# Tuning a minibinder against a RimJ/RimL family N-acetyltransferase

Our target was a RimJ/RimL family N-acetyltransferase from Chitinophagaceae. The site in question was a surface of helices and loops, mixing hydrophobic side chains, charged residues and exposed backbone.

Here is the target: MPSCLHRMAFFMTMNEYLFSSDRLLFRQFTIDDAALIHEMNSHSLVLKYVHELPSTPESALTRLQNSILPHYQQYGYGRWAVYLKESNSFIGWCGLKYRAERKETDLGYRFMPSYWGKGFATEAAITCLQYGLHKLQLNRITATAHIENIASLRILEKCGMQYLHNDKVDNCPVKCFEIFRSA

And here is the starting minibinder, 69 residues long: MLTEEEKAYIRRKIIKRGLGRYMDPGTDLDSFSDERLLIVFYNLYQAEDDADDPQAQRLAAAAAAVLSR

Predicted starting complex, target first:
Amino acid sequence: MPSCLHRMAFFMTMNEYLFSSDRLLFRQFTIDDAALIHEMNSHSLVLKYVHELPSTPESALTRLQNSILPHYQQYGYGRWAVYLKESNSFIGWCGLKYRAERKETDLGYRFMPSYWGKGFATEAAITCLQYGLHKLQLNRITATAHIENIASLRILEKCGMQYLHNDKVDNCPVKCFEIFRSA
Amino acid sequence: MLTEEEKAYIRRKIIKRGLGRYMDPGTDLDSFSDERLLIVFYNLYQAEDDADDPQAQRLAAAAAAVLSR
């Protein structure tokens, strides 16, 4: 069994998180998390299918202050930091973002490459969908993925999302998916 | 540089996990460069649970090394 100090630390960590899955813990980012955002967005493999400049410490803080934190305040949900229970390691983010121009709530995720191949992305995405549909009572969640990003397409299928149609986003060909809260 | 055995393994994984469902059926995997094969394999790897597949883990590490250059 873990030491008494380890059990106290685990309890405090569990009390700070919004929800969990079998292996993962989910919490809101805070203003002190700019380094996590910077680290996540410094992997070229993570950015391959997104239209984003390489991260700097300044751009990571700006994203946190101007996008991530305000979204929680405005909508009550957003992109959540994901931690592995076993090691208490940050492994990526997964969450929901409201797209006002489409009136849609969109599922998104990014995970550090050292945590790929372990089923974590699918587990996190399922958990965020369940949280959004059932805890937050969202009626519908969407997702898009570049047509060449077959991992994301496969993750969305495994989550039970249904293919809707193809589209273009920022001149990139994407496939669009949706899921509804079941009765 | 990938061996012929490694390329065959990667192509099987792409076919099993992606080609018939998410890629055009006419995709010619034999035309892919070693780098392109590693990119597609490693992309699929993020969606899978290959904890019990040492060959997948080794090739994922090789892909990560090539693609972070």
């Amino acid at each position: 069994m873990p030491s008494c100090l380890h059990r106290m630390a685990f309890f405090m960590t569990m009390n700070e998180y919004l929800f969990s899955s079998d292996r993962l813990l989910f919490r809101q980012f805070t203003i002190d998390d700019a380094a996590l955002i910077h680290e996540m967005n410094s992997h070229s493999l993570v950015l391959k299918y997104v239209h984003e400049l390489p991260s700097t410490p300044e751009s990571a803080l700006t994203r946190l202050q101007n996008s991530i934190l305000p979204h929680y305040q405005q909508y009550g949900y957003g992109r959540w930091a994901v931690y592995l229970k076993e090691s208490n390691s940050f492994i990526g983010w997964c969450g929901l973002k409201y797209r006002a121009e489409r009136k849609e709530t969109d599922l998104g995720y990014r995970f550090m490459p050292s945590y790929w191949g372990k089923g974590f992305a699918t587990e996190a995405a399922i958990t965020c969908l369940q949280y959004g549909l059932h805890k937050l009572q969202l009626n519908r969640i969407t997702a898009t993925a570049h047509i060449e990003n077959i991992a994301s397409l496969r993750i969305l299928e495994k989550c039970g999302m249904q293919y809707l149609h193809n589209d273009k986003v920022d001149n990139c060909p994407v496939k669009c998916f949706e899921i509804f809260r079941s009765a | 540089m990938l061996t012929e055995e490694e390329k065959a393994y990667i192509r099987r994984k792409i076919i099993k996990r992606g080609l018939g469902r998410y890629m055009d059926p006419g995709t010619d995997l034999d035309s892919f460069s070693d780098e392109r094969l590693l990119i597609v394999f490693y992309n699929l790897y993020q969606a899978e649970d290959d904890a019990d597949d040492p060959q997948a883990q080794r090739l994922a590490a090789a892909a990560a090394a090539v693609l972070s250059r």

Every structure and outcome here was computed rather than measured, with each mutation judged by how a predictive model rated the interface.

Let's get our bearings. The binder's second helix lay across target L45, W116, I150 and A151. The loop before that helix reached target I150, L153, R154 and E157, and the loop after it ran along target G117, K118 and G119. In each round, a script mutated the current lead, meaning the best design so far.

## Round 1: Y22I

We began in the loop before helix 2, where binder Y22 rested against target I150, L153 and R154 and hydrogen-bonded to E157. With isoleucine there, predicted affinity was about the same, and the starting design remained the current lead.

I22 kept the packing but lost the bond to E157, and binder N43 lost its hydrogen bonds too. This suggested that hydrophobic contact mattered more at position 22 than the tyrosine hydroxyl did.

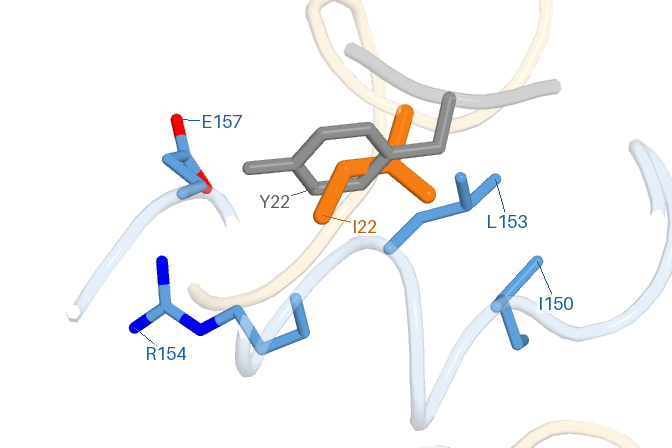
Y22I beside target I150, L153, R154 and E157, with the old side chain in gray, the new one in orange and target residues in blue. The close-ups each come from a single predicted structure, whose polar contacts are dashed; a bond that most other predictions lack is treated as absent in the text.

## Round 2: Y22Q+A47V

The same tyrosine now became glutamine, and valine replaced binder A47, a helix 2 residue nestled against target A151, R154 and I155. The pair scored below the current lead and was dropped.

The variant could not be placed reliably on the target. Glutamine may have been too polar for the patch, or valine too bulky for alanine's space, but we could not separate the two.

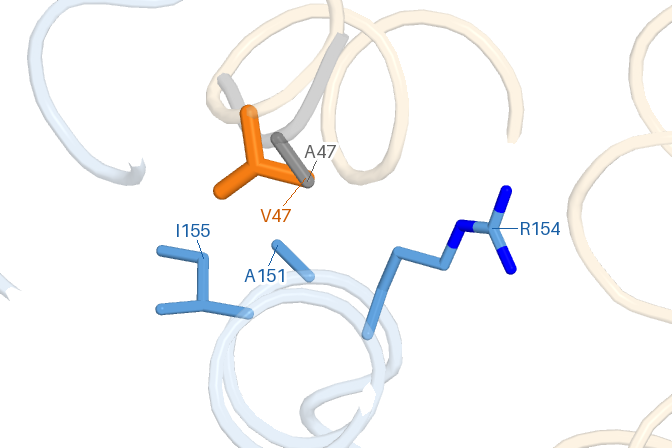
A47V with target A151, R154 and I155.

## Round 3: Y42W+L67Y

Here two binder residues grew larger: Y42 in helix 2, which lay against target L45 and W116, and L67 in helix 3, which also touched L45. Predicted affinity was lower, so neither mutation was kept.

No dependable pose emerged. Crowding around target L45 was one plausible cause, though either mutation could have been responsible.

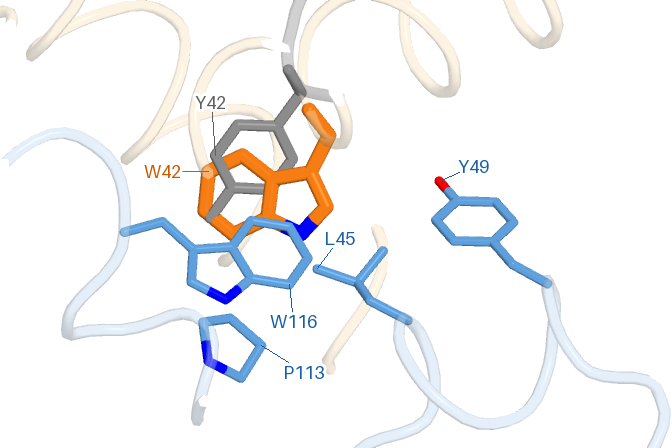
Y42W with target L45, Y49, P113 and W116.

## Round 4: Q46N

Binder Q46, in helix 2, contacted target W116 and A151. Asparagine offered the same amide on a side chain one carbon shorter. This mutation was expected to hurt badly, and the current lead stood.

The binding pose was uncertain, leaving no new contacts to interpret. Perhaps glutamine's full reach was needed to fit snugly between those target residues.

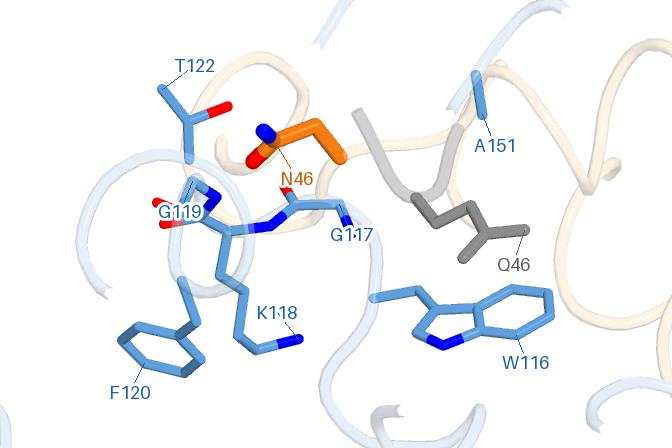
Q46N, overlaid on the earlier design's pose, near target W116, G117, T122 and A151.

## Round 5: I39D

Further back along helix 2, binder I39 only grazed target K48. With aspartate in its place, predicted affinity was far higher, and this variant became the current lead.

D39 formed a salt bridge with K48. The likely explanation was that a hydrophobic residue doing little beside a lysine had given way to a complementary charge. Notice that the gain came even though binder L67 lost its contact with target L45.

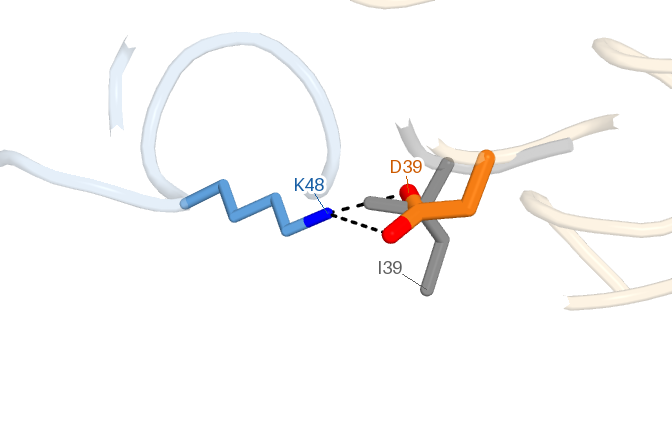
I39D with target K48.

## Round 6: N43Q

One helical turn along, binder N43 hydrogen-bonded to the backbone of target I150 and A151. Lengthening it to glutamine was expected to help, and N43Q joined I39D in the current lead.

Q43 still bonded to the I150 backbone, and it now hydrogen-bonded to target Y49 and packed against both Y49 and I150. Elsewhere, binder R17 lost contact with target R154, removing a close pairing of like charges. The longer side chain probably helped by bridging separate loops of the target.

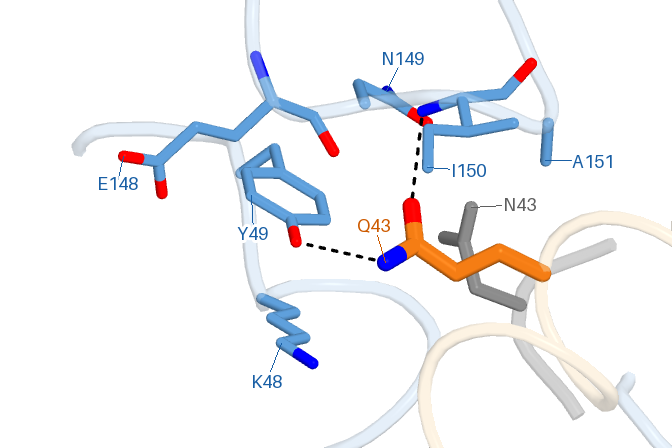
N43Q with target K48, Y49, N149, I150 and A151.

## Round 7: A64I

Over in helix 3, binder A64 made only glancing contact with target L45. The isoleucine variant scored far below the current lead and was discarded.

Yet I64 did pack against L45, so the contacts did not explain the loss. The bulkier, branched side chain may have disturbed how the binder's helices sat together. An added contact, then, was no guarantee of a better design.

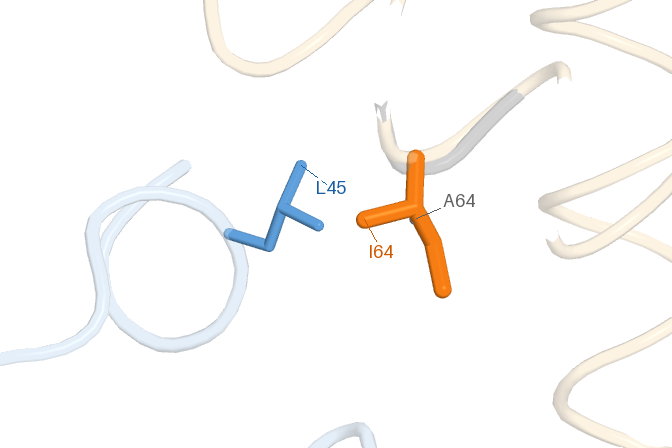
A64I with target L45.

## Round 8: Y42E+Q43K

This round put charges at neighboring binder positions. Y42 had leaned on target L45 and W116, while Q43 had bonded to target Y49 and the I150 backbone. Predicted affinity was far lower, and the current lead was unchanged.

Without a trustworthy pose, we could only reason from chemistry. Glutamate seemed a poor partner for a hydrophobic patch, and lysine could not both donate and accept hydrogen bonds as the amide could. Either or both may have mattered.

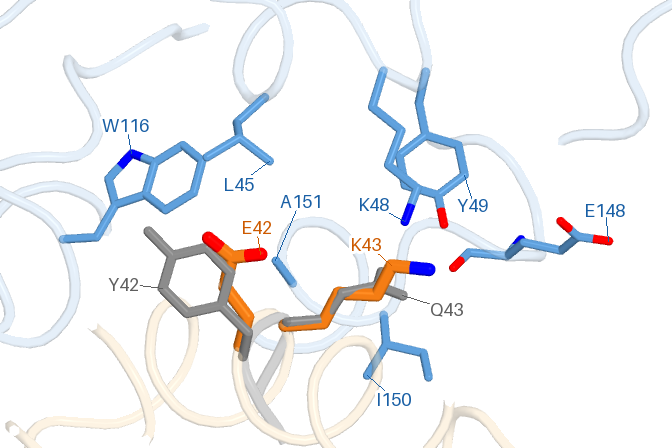
Y42E+Q43K, overlaid on the earlier design's pose, near target L45, K48, Y49, W116 and I150.

## Round 9: Q46N

Q46N came up again, now in a binder carrying D39 and Q43, with Q46 still against target W116 and A151. It scored far below the current lead and was set aside.

This time there was a pose, and N46 touched those same residues, so its partners alone did not account for the drop. Still, two large losses in different backgrounds suggested that the fit depended closely on side-chain length.

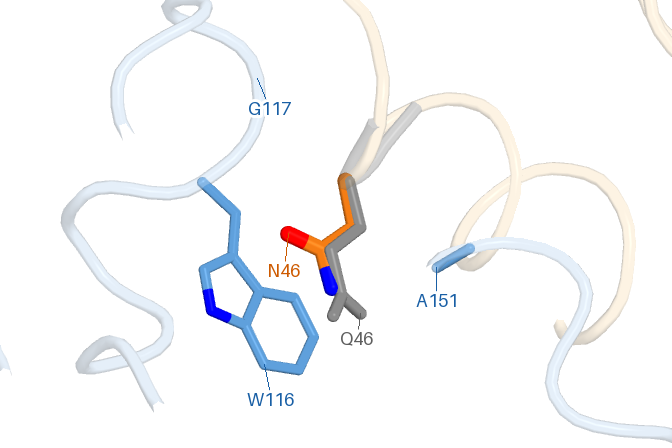
Q46N with target W116, G117 and A151.

## Round 10: Q43L+Q46N

Next, that shortening beside target W116 and A151 was paired with leucine in place of binder Q43, the link to target Y49 and I150. Together they were expected to hurt greatly, and neither was carried forward.

The model settled on no clear arrangement. Leucine's side chain could not supply glutamine's hydrogen bonds, but Q46N alone had already caused a large drop, so we learned little about leucine itself.

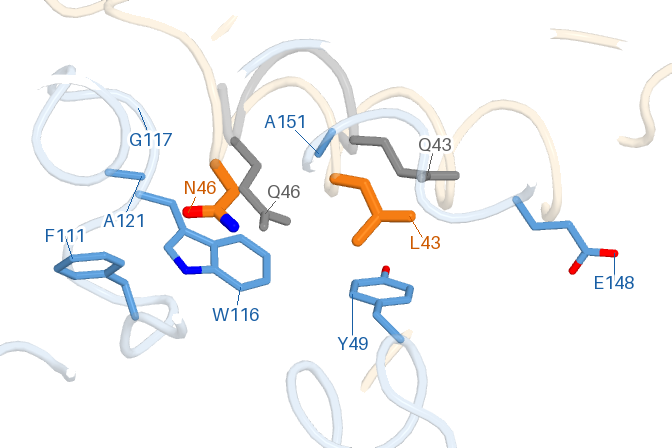
Q43L+Q46N with target Y49, W116, G117 and A151.

## Round 11: R21F+D30S

Both mutations fell in a binder loop. R21 formed a salt bridge with target E157 while sitting near the like charge of target R154, and D30 had no consistent target contact. Predicted affinity was lower for the pair, so the current lead held.

F21 merely brushed target E157 and F177, and S30 found no lasting partner. Losing the salt bridge may have outweighed any relief from repulsion, although an effect of D30S on the loop could not be excluded.

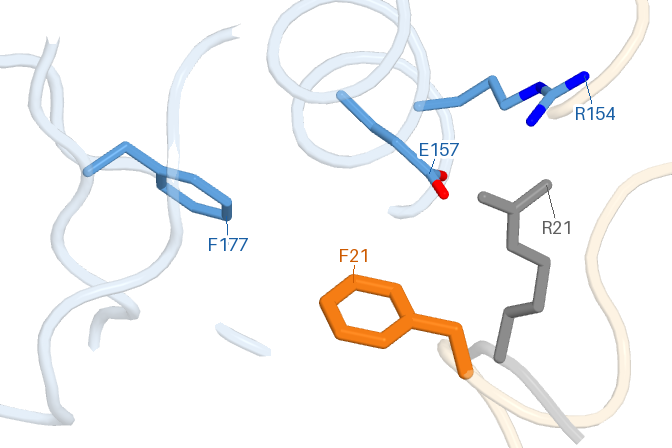
R21F with target R154, E157 and F177.

## Round 12: R69Q

Binder R69, at the C-terminus, had no stable contact with the target. Changing it to glutamine left predicted affinity essentially unchanged, and the mutation was not adopted.

Q69 did not engage the target either, as we might expect of a position outside the interface.

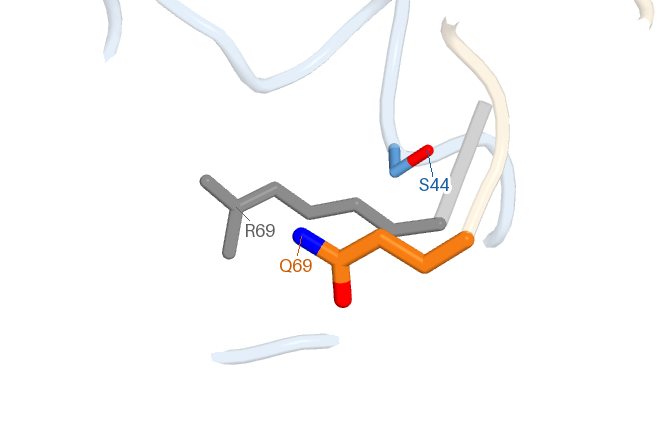
R69Q with target S44.

## Round 13: Y42L+D50Y

Binder Y42, against target L45 and W116, became leucine. Binder D50, whose backbone hydrogen-bonded to that of target G117, became tyrosine. The combination scored above the current lead and replaced it.

L42 kept the same packing partners, and Y50 kept the backbone bond. Elsewhere, binder L19 and M23 gained contact with target I150 as binder L44 lost it. Binder D49 slipped off target G119, and binder R17 came near target R154 again. The binder may have settled a little differently, but neither mutation was tested alone, so neither could take the credit.

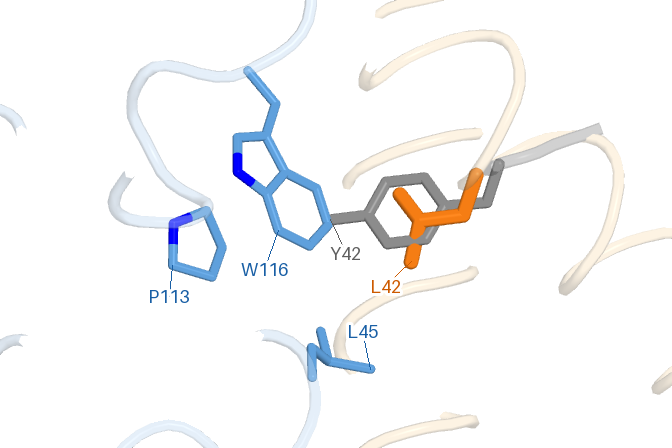
Y42L with target L45, P113 and W116.

## Round 14: Y22R

We returned to binder Y22, which lay across target I150, L153, R154 and E157 and hydrogen-bonded to E157. Arginine there was expected to hurt, and the tyrosine stayed.

R22 made a salt bridge with E157 but gave up the packing. Binder D39 also traded its salt bridge with target K48 for a hydrogen bond to target Y49, among other shifts. Recall that isoleucine had kept the packing and was tolerated. Both results pointed to hydrophobic contact as this position's main job.

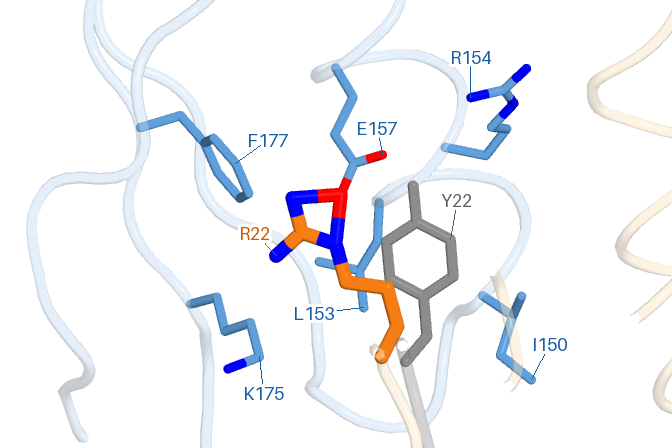
Y22R with target I150, L153, R154 and E157.

## Round 15: Q55E

Binder Q55, in helix 3, had no persistent partner on the target. The glutamate variant scored about level with the current lead, which was retained.

E55 made no regular contact either, so the new charge presumably lay too far from the target to matter.

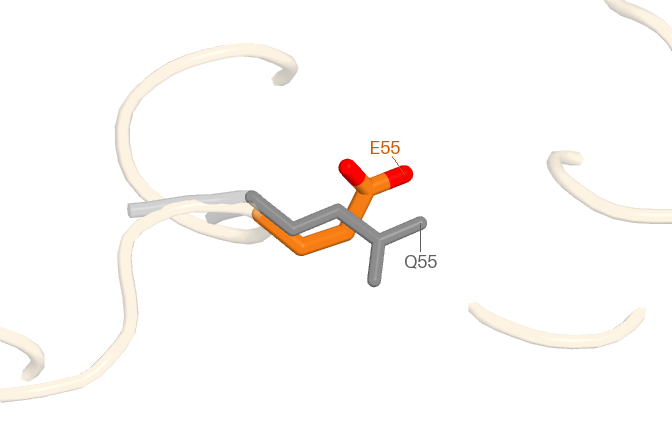
Q55E, with no target residue close enough to be drawn.

## The overall best: I39D+Y42L+N43Q+D50Y

The best design was the one from round 13. Its predicted affinity was far higher than that of the start, and its interface was modelled with confidence.

Here is its sequence: MLTEEEKAYIRRKIIKRGLGRYMDPGTDLDSFSDERLLDVFLQLYQAEDYADDPQAQRLAAAAAAVLSR

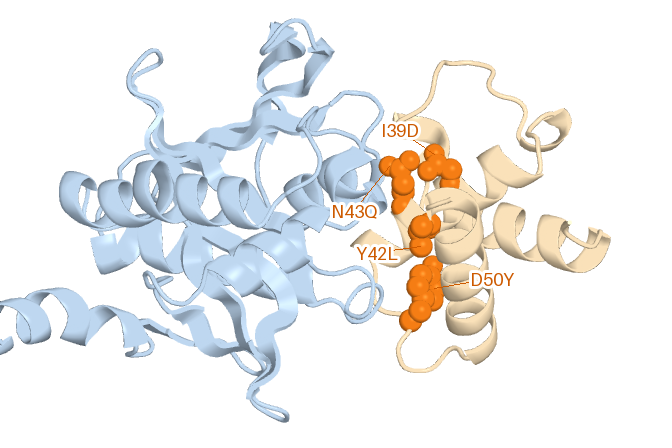
The whole final complex, with the target in pale blue, the binder in pale orange and the side chains of I39D+Y42L+N43Q+D50Y as orange spheres.

So what did this target want from a binder? The predictions favored an interface built around helix 2. They favored aspartate at binder position 39, facing target K48, and glutamine at 43, reaching target Y49 and the backbone of I150 and A151. At 46 they favored glutamine again, against target W116 and A151. Position 42 suited a hydrophobic side chain on target L45 and W116, with leucine doing best in the company of binder Y50.

On one flank, the predictions favored a side chain at binder position 22 that could pack on target I150 and L153, and probably arginine at 21 to pair with target E157. On the other, the modelled binder made backbone hydrogen bonds to target G117, K118 and G119, while binder E48 formed salt bridges with target R154 and K158, although E48 was never varied.

As for what to avoid, the predictions went against shortening binder Q46, placing isoleucine at 64 and trading the packing at 22 for a charge. More tentatively, since these came in pairs, they disfavored charges at 42 and 43 and extra bulk at 42, 47 and 67. Mutations away from the interface, at 55 and 69, made little predicted difference.